The target is a BFN domain-containing protein from Thermosphaera aggregans: MRPSYLLVEKISTSLFAGGEVSPRLILHLEDGRRFYLENVSYDIFVSIRRNLEEEGLDEERGMITDVIESVPEFITALSRSLKHVLIDGFNPDKGVYSATVEFVNGKFSTKRKMIPSHAIYLAILAGKPVYVSVQLVDEQERLYRIFEELSRLEDKEDFEK

The starting design is a 63-residue minibinder with three helices: RRRRREKKRLIRLLKKLAKRKKGGDDGPRIARIIDRLENDDDDDDDSIVSFFISIFNFALRRR

A model of the two together, with the target as the first chain:
């Protein structure tokens, strides 16, 4: 039986060149595929990159993530309560993905819908797993393939109006 | 304003690509993308238009 979710084994970052900064996350999945999160907010991107022990991109400024990371009690509570992050939603009207974050307190659990990059940041801090729905991975591959073909079409021909 | 120009360009390219893709599953997907682009009110960065433009620009820059 095919699994419904894929474990994210590695996260890497990329900064989009060419006139505008467009931070993105690359989620490397257990089956060898990749899942992309586009237009990540700069403060989350920098914070994730820093926590992945990657090279710094920026001088230190007071970001909300710096405050969160300065409170050990928060990190301890997060590590005890956060179970996992599931990237499992897509809003077709806005073109945005969503994550379901599950917190466990004793025998009760609470689920929260979050921006995926923010949820991933929490998972990194907590040392907890991130998964992506297989359905979302499949559909994104098809979508990106279309846009790659589109970029080749532009290269070969001038635009026609 | 710039987004509107990029949107129109993207729609034209998608229609051209759709004509080249007559079989398989990609034709219907391209049609749905075009439909969302044509029917979306694209005044902010969270719109479906911004999403598609971002992916296209990424594909252009990665080459």
């Amino acid at each position: 039986m095919r699994p419904s979710y894929l474990l994210v084994e590695k996260i890497s970052t990329s900064l989009f060149a060419g006139g505008e900064v467009s931070p993105r996350l690359i989620l490397h999945l257990e089956d060898g595929r990749r899942f992309y999160l586009e237009n990540v907010s700069y403060d989350i991107f920098v914070s994730i990159r820093r926590n992945l022990e990657e090279e710094g991109l920026d001088e230190e400024r007071g970001m909300i993530t710096d405050v969160i990371e300065s409170v050990p009690e928060f990190i301890t509570a997060l590590s005890r309560s956060l179970k996992h992050v599931l990237i499992d939603g897509f809003n077709p009207d806005k073109g945005v993905y969503s994550a379901t974050v599950e917190f466990v307190n004793g025998k009760f659990s609470t689920k929260r819908k979050m921006i995926p990059s923010h949820a991933i940041y929490l998972a990194i801090l907590a040392g907890k797993p991130v998964y992506v729905s297989v359905q979302l991975v499949d559909e994104q591959e098809r979508l990106y393939r279309i846009f790659e073909e589109l970029s080749r079409l532009e290269d070969k021909e001038d635009f026609e109006k | 304003r710039r987004r509107r120009r990029e949107k129109k360009r993207l729609i034209r390219l998608l229609k051209k690509l759709a004509k080249r893709k007559k079989g398989g599953d990609d034709g219907p997907r391209i049609a749905r993308i075009i439909d969302r682009l044509e029917n979306d009110d694209d005044d902010d960065d969270d719109s479906i238009v911004s999403f598609f433009i971002s992916i296209f620009n990424f594909a252009l820059r990665r080459r």

The site runs along a helical stretch of the target from Glu139 to Glu157, where nonpolar Leu143, Ile146, Phe147, Leu150 and Leu153 lie among charged residues. It extends onto strands and loops around target Phe16, Glu38 and Phe90 to Tyr97.

Each trial makes one substitution in the reference, the best design so far. Every structure, gain, loss and tie described here is computed rather than measured.

What happens on changing asparagine 57 to arginine in the binder's third helix? Predicted binding is stronger, and Arg57 enters the reference. Asn57 rests against target Phe16, whereas the longer, positive arginine forms a salt bridge with target Glu20, a plausible source of the gain. Binder Arg36 also picks up a salt bridge with target Asp93.

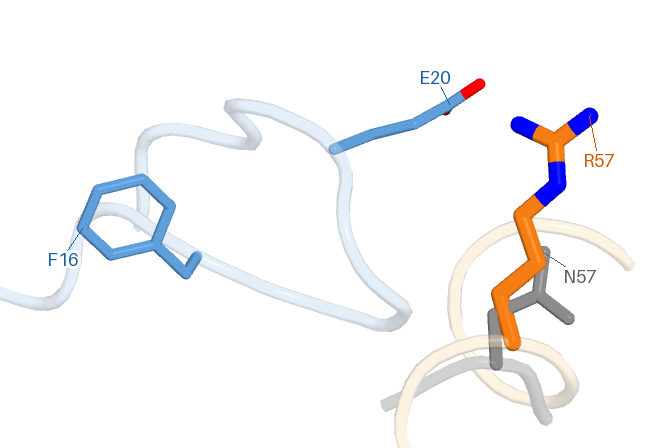
Asparagine 57 (gray) to arginine (orange), with target Phe16 and Glu20 in blue. Only one of the repeated predictions is pictured each time, with dashes for its possible hydrogen bonds; the text goes by what most predictions agree on, which may be fewer bonds.

How does leucine 17 to lysine, in the first helix, fare? It is predicted to be strongly deleterious and is dropped. Leu17 lies against target Glu149, Leu150 and Leu153, but the lysine variant cannot be placed reliably. A charged group probably suits the two leucines poorly, even with a glutamate nearby.

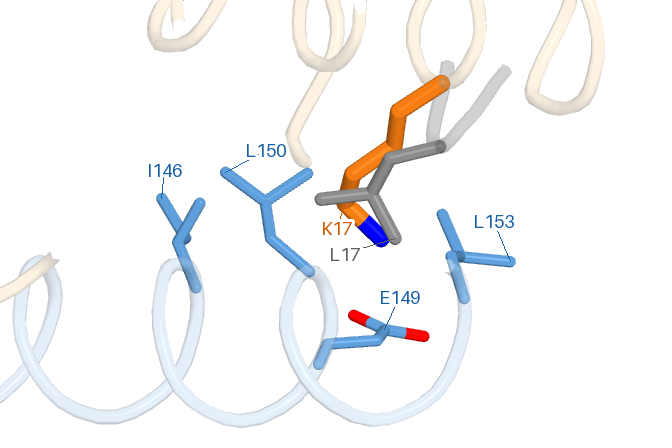
Leucine 17 to lysine, beside target Ile146, Glu149, Leu150 and Leu153.

What does aspartate 46 to glutamine do in the loop before the third helix? Predicted binding is weaker, so Asp46 stays. Aspartate only grazes target Asp93 and Lys94, and glutamine adds equally faint contacts with Gly95 and Val96. Binder Phe52 and Arg61 lose contact with target Leu143 and Gly18, respectively, but the local contacts offer little explanation.

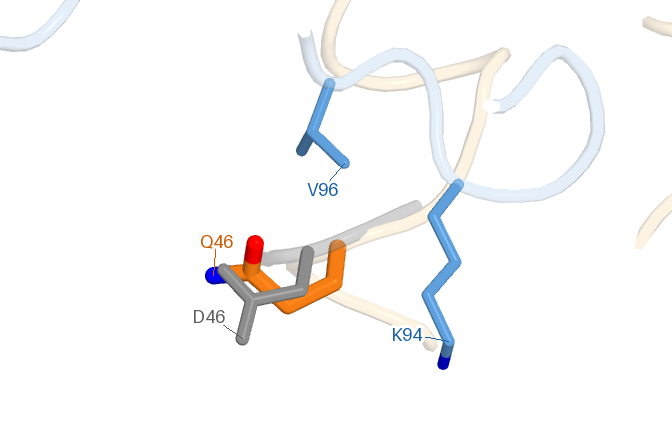
Aspartate 46 to glutamine, near target Lys94 and Val96.

What follows from isoleucine 33 to leucine in the second helix? Predicted binding is much weaker, and the reference stands. Ile33 lightly brushes target Leu143, Ile146 and Phe147, while leucine yields no dependable model of the complex. The two residues are isomers, which suggests that the position of the branch matters.

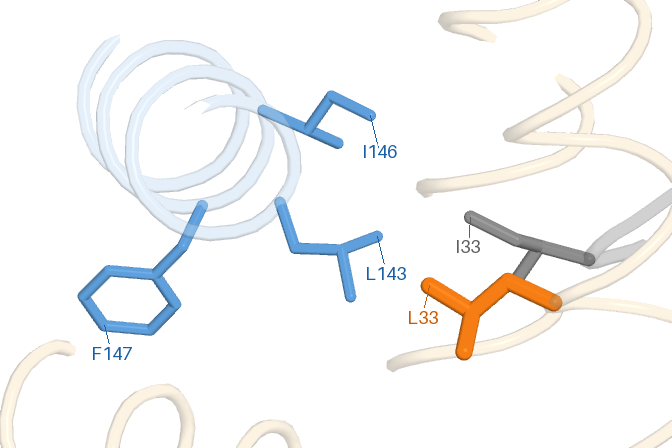
Isoleucine 33 to leucine, with target Leu143, Ile146 and Phe147.

And isoleucine 48 to leucine, near the start of the third helix? The substitution is predicted to be deleterious and is not kept. The residue's backbone hydrogen bond moves from target Asp93 to Lys94, and leucine touches both. Binder Ser47 gains a hydrogen bond to the same lysine's backbone, so added contacts need not mean a better design.

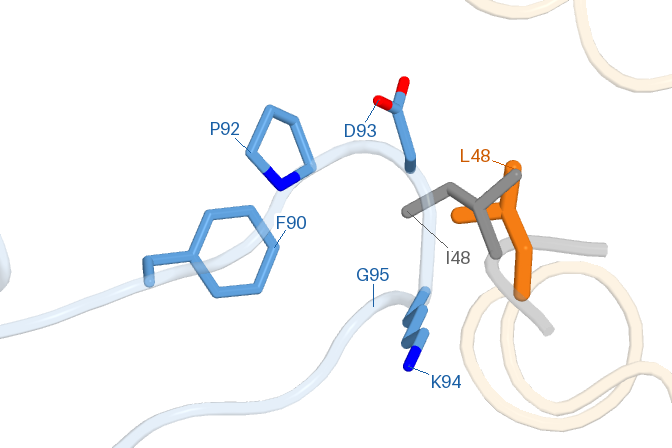
Isoleucine 48 to leucine, beside target Phe90 and Pro92 to Gly95.

What is the effect of arginine 2 to methionine, early in the first helix? Predicted binding weakens sharply, so Arg2 remains. Arginine forms a salt bridge with target Glu20 that uncharged methionine cannot make. Losing that pairing may be why the variant has no convincing placement.

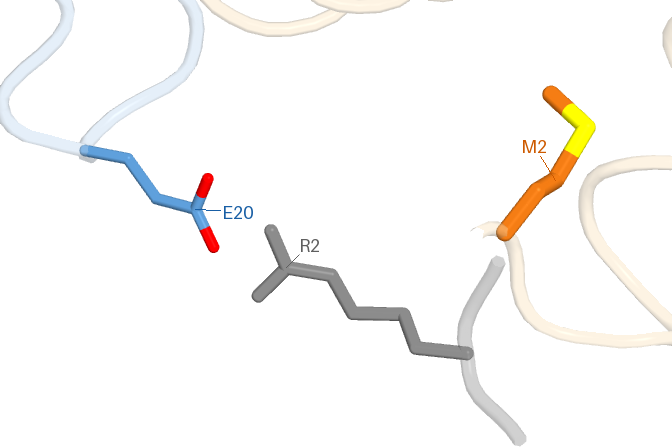
Arginine 2 to methionine near target Glu20, with the variant laid onto the earlier design's pose.

How does the design respond to aspartate 46 to glutamate in the loop? This is predicted to be strongly deleterious and is discarded. The binder shifts, and position 46 trades its light touch on target Asp93 and Lys94 for contacts including Leu37, Glu38 and Ile115 to Ser117. Binder Arg36 and Ile48 lose their bonds to target Asp93. Glutamine and glutamate are both longer than aspartate, so length may matter here even when charge is preserved.

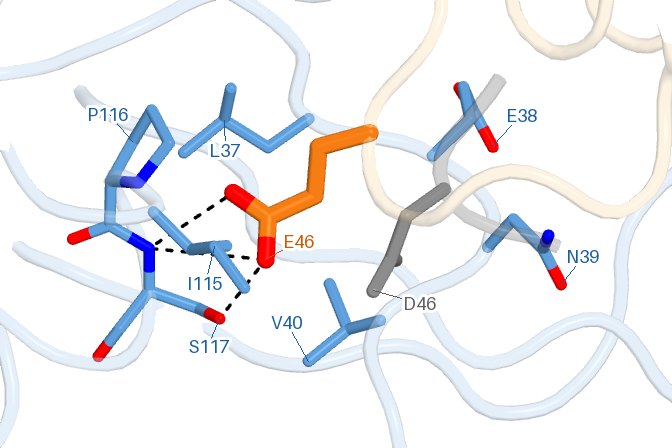
Aspartate 46 to glutamate near target Leu37 to Val40 and Ile115 to Ser117, with the old binder laid onto the new pose.

What comes of arginine 20 to lysine in the first helix? The exchange is predicted to be neutral, and the reference keeps Arg20. Arginine leans on target Leu153 but sits near the like charge of Lys156. Lysine scarcely reaches Leu153 and avoids that positive neighbor, so lost packing and eased repulsion may cancel.

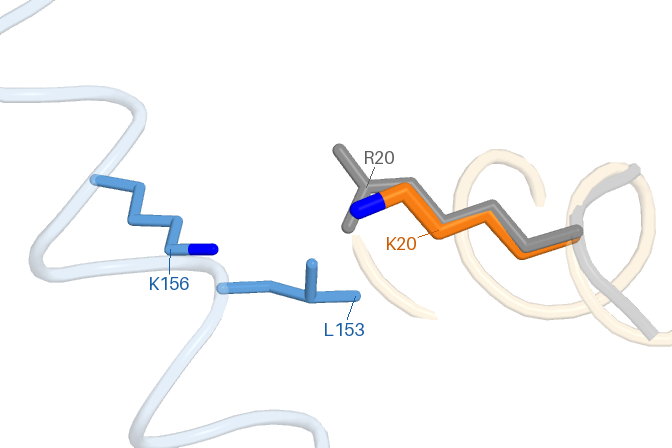
Arginine 20 to lysine, with target Leu153 and Lys156.

What about its neighbor, with lysine 21 to tyrosine? Predicted binding is far weaker, and Lys21 is retained. Lysine makes a salt bridge with target Glu149, whereas the tyrosine variant's position on the target is uncertain. A bulky, neutral ring is presumably a poor replacement for that charge pair.

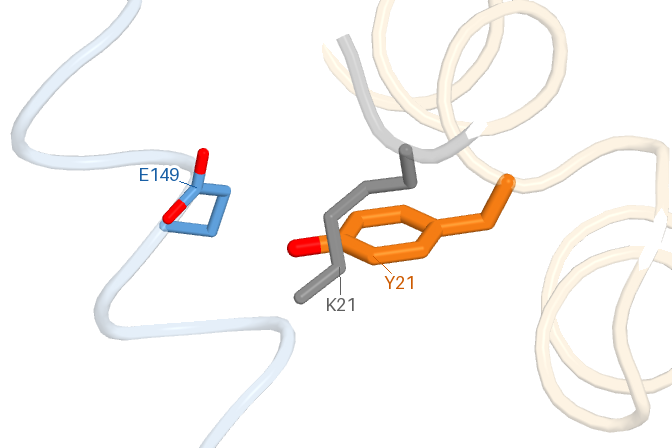
Lysine 21 to tyrosine, beside target Glu149.

How does isoleucine 55 to valine turn out in the third helix? It is predicted to be strongly deleterious, leaving the reference unchanged. Ile55 nestles against target Leu143, Tyr144 and Phe147. With valine, one carbon smaller, no reliable complex emerges, perhaps because this nonpolar patch needs fuller coverage.

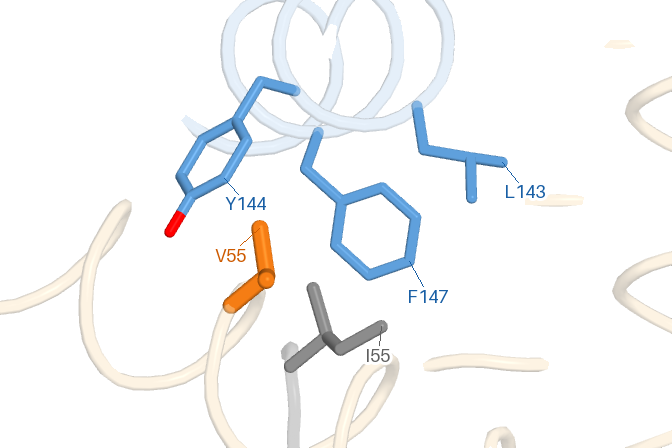
Isoleucine 55 to valine, with target Leu143, Tyr144 and Phe147.

What does phenylalanine 52 to tyrosine do in the same helix? The substitution is predicted to be beneficial, and Tyr52 joins Arg57 in the reference. Both rings sit against target Leu143 and Phe147, and the added hydroxyl shows no hydrogen bond to the target. Binder Ile48 gains contact with target Gly95, but the contacts do not clearly explain the improvement.

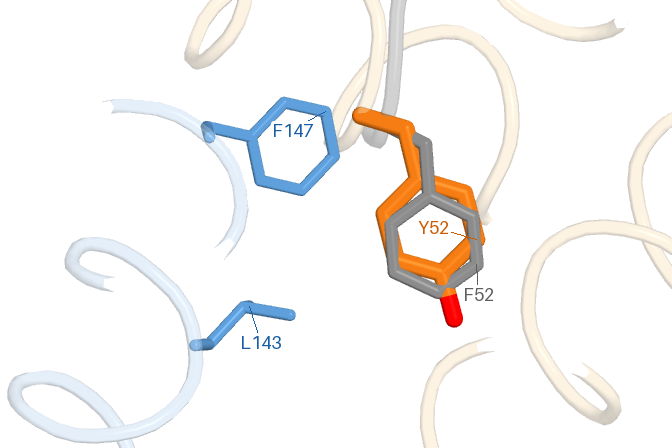
Phenylalanine 52 to tyrosine, beside target Leu143 and Phe147.

From there, what is the result of tyrosine 52 to leucine? Predicted binding is much weaker, so Tyr52 stays. Tyrosine covers target Leu143 and Phe147, while the leucine variant finds no trustworthy orientation. Hydrophobicity alone seems insufficient, and a broad aromatic face may be needed.

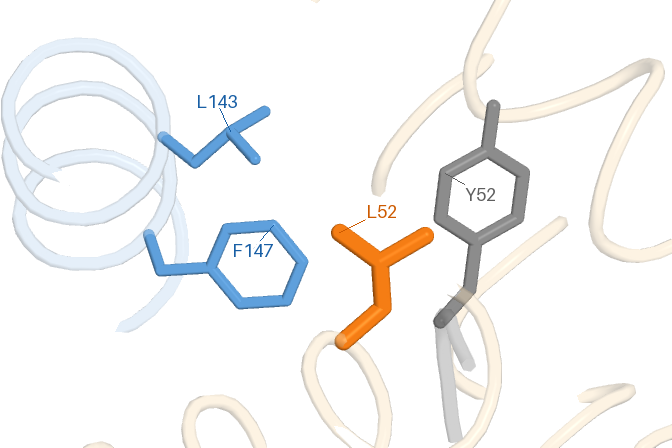
Tyrosine 52 to leucine, with target Leu143 and Phe147.

And tyrosine 52 to histidine? This is predicted to be deleterious and is set aside. The smaller, more polar ring keeps target Phe147 but loses Leu143, and binder Ile48 loses its backbone hydrogen bond to target Asp93. The penalty is milder than for leucine, consistent with a preference for aromatic rings, especially six-membered ones.

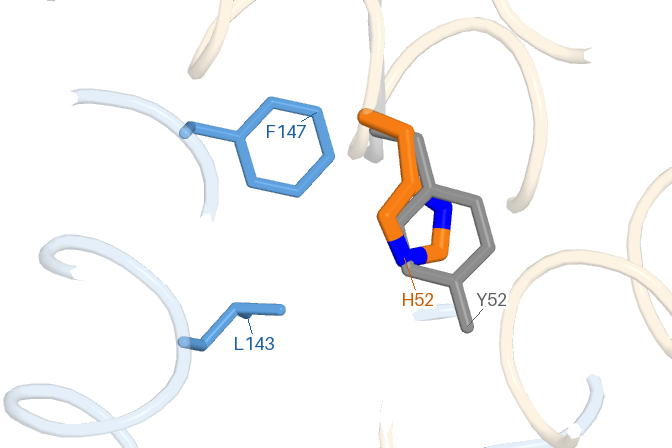
Tyrosine 52 to histidine, near target Leu143 and Phe147.

What happens with lysine 16 to histidine in the first helix? Predicted binding falls steeply, and Lys16 is kept. Both residues touch target Leu153, and histidine also reaches Phe159, but the binder moves. The salt bridge from binder Arg12 to target Glu157 disappears, as does the hydrogen bond from binder Arg36 to the backbone of target Pro92. A flexible positive side chain may better suit this acidic end of the target helix.

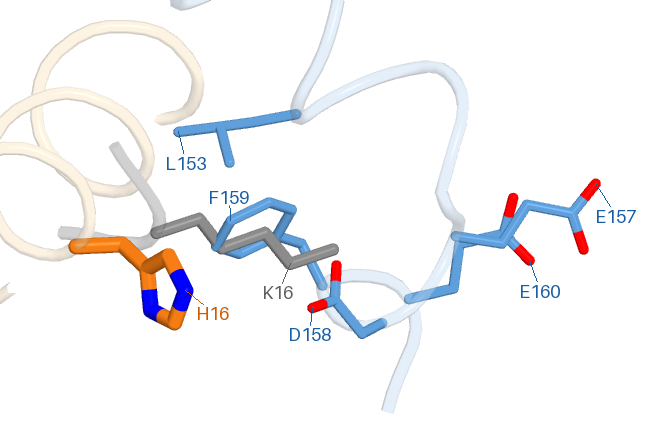
Lysine 16 to histidine, with target Leu153 and Glu157 to Glu160.

How does phenylalanine 58 to tyrosine fare in the third helix? Predicted binding is stronger, and the reference takes on Tyr58. Phe58 contacts target Arg24, Tyr36 and Tyr144. Tyrosine lies against target Phe16 and Arg24 and hydrogen bonds to the backbone of Ser14 and Ser22, so its hydroxyl probably helps anchor the ring. Binder Ser54 also gains a hydrogen bond to target Glu38.

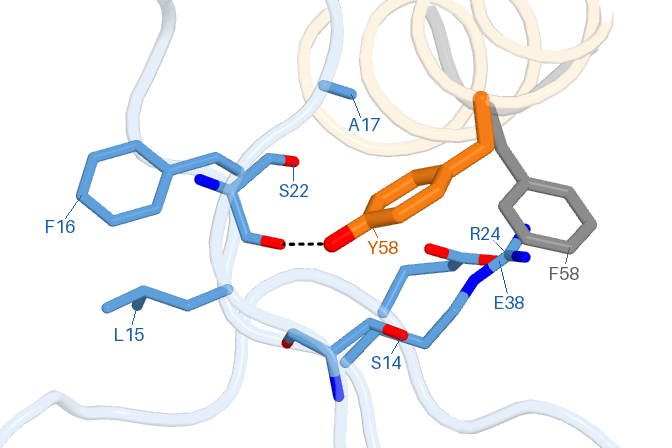
Phenylalanine 58 to tyrosine, among target Ser14, Phe16, Ser22, Arg24 and Glu38.

What follows from serine 47 to glutamate at the start of that helix? Predicted binding is about the same, and Ser47 remains in the reference. Contact moves from target Lys94 to Val96, and the new charge forms no salt bridge with the target, apparently an even trade.

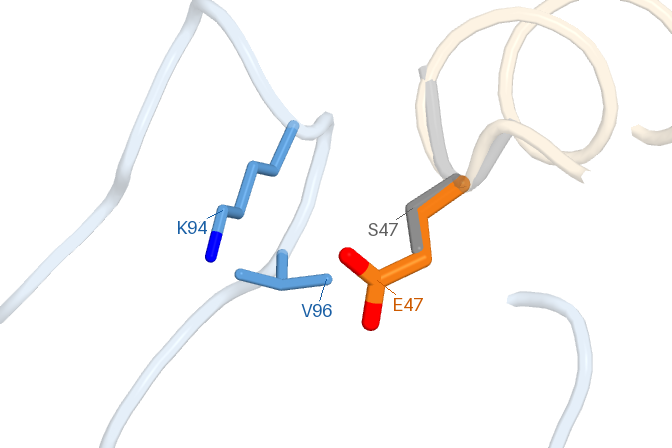
Serine 47 to glutamate, near target Lys94 and Val96.

What does arginine 57 to tyrosine do further along the helix? It is predicted to be strongly deleterious and is not adopted. In this reference Arg57 only skims target Glu20 and Val21. Tyrosine settles against target Gly18 and Gly19, the binder shifts, and its Phe51 loses target Phe90 and Gly95. Since arginine outperforms both asparagine and tyrosine, positive charge near Glu20 may help even without a close salt bridge.

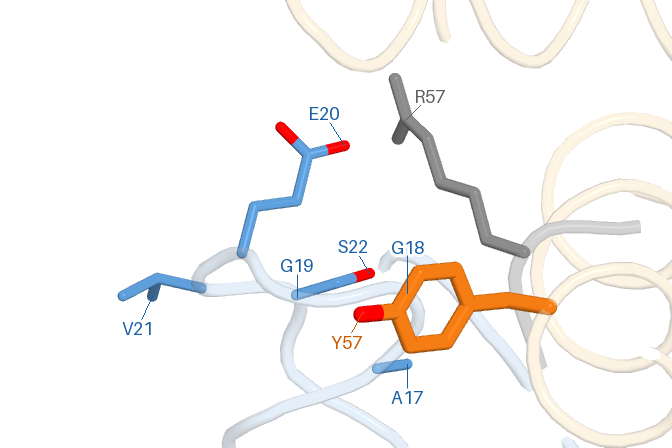
Arginine 57 to tyrosine, beside target Ala17 to Ser22.

The best design combines Tyr52, Arg57 and Tyr58, and its predicted binding is much stronger than the starting design's: RRRRREKKRLIRLLKKLAKRKKGGDDGPRIARIIDRLENDDDDDDDSIVSFYISIFRYALRRR

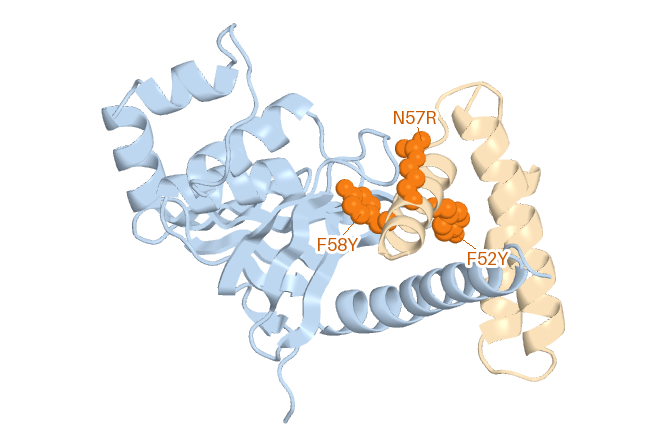
The final complex, with the target pale blue, the binder pale orange and the side chains that differ from the start as orange spheres.

The predictions favor a binder that covers the target's nonpolar helical face with closely fitting side chains. Binder Leu17 meets target Leu150 and Leu153, binder Ile33 meets target Leu143, and binder Ile55 and Tyr52 share target Phe147. Isoleucine is preferred at 33 and 55, and a large aromatic ring at 52. Toward the target's strands and loops, the predictions favor binder Asp46, Ile48 and a tyrosine at 58 that can hydrogen bond to the target backbone.

Around this core, they favor positive side chains facing target glutamates: binder Arg2 and Arg57 near Glu20, Lys21 at Glu149 and Lys16 at Glu157. They argue against removing those charges, placing lysine at 17, shrinking 52 or 55, lengthening 46, or assuming that leucine can stand in for isoleucine.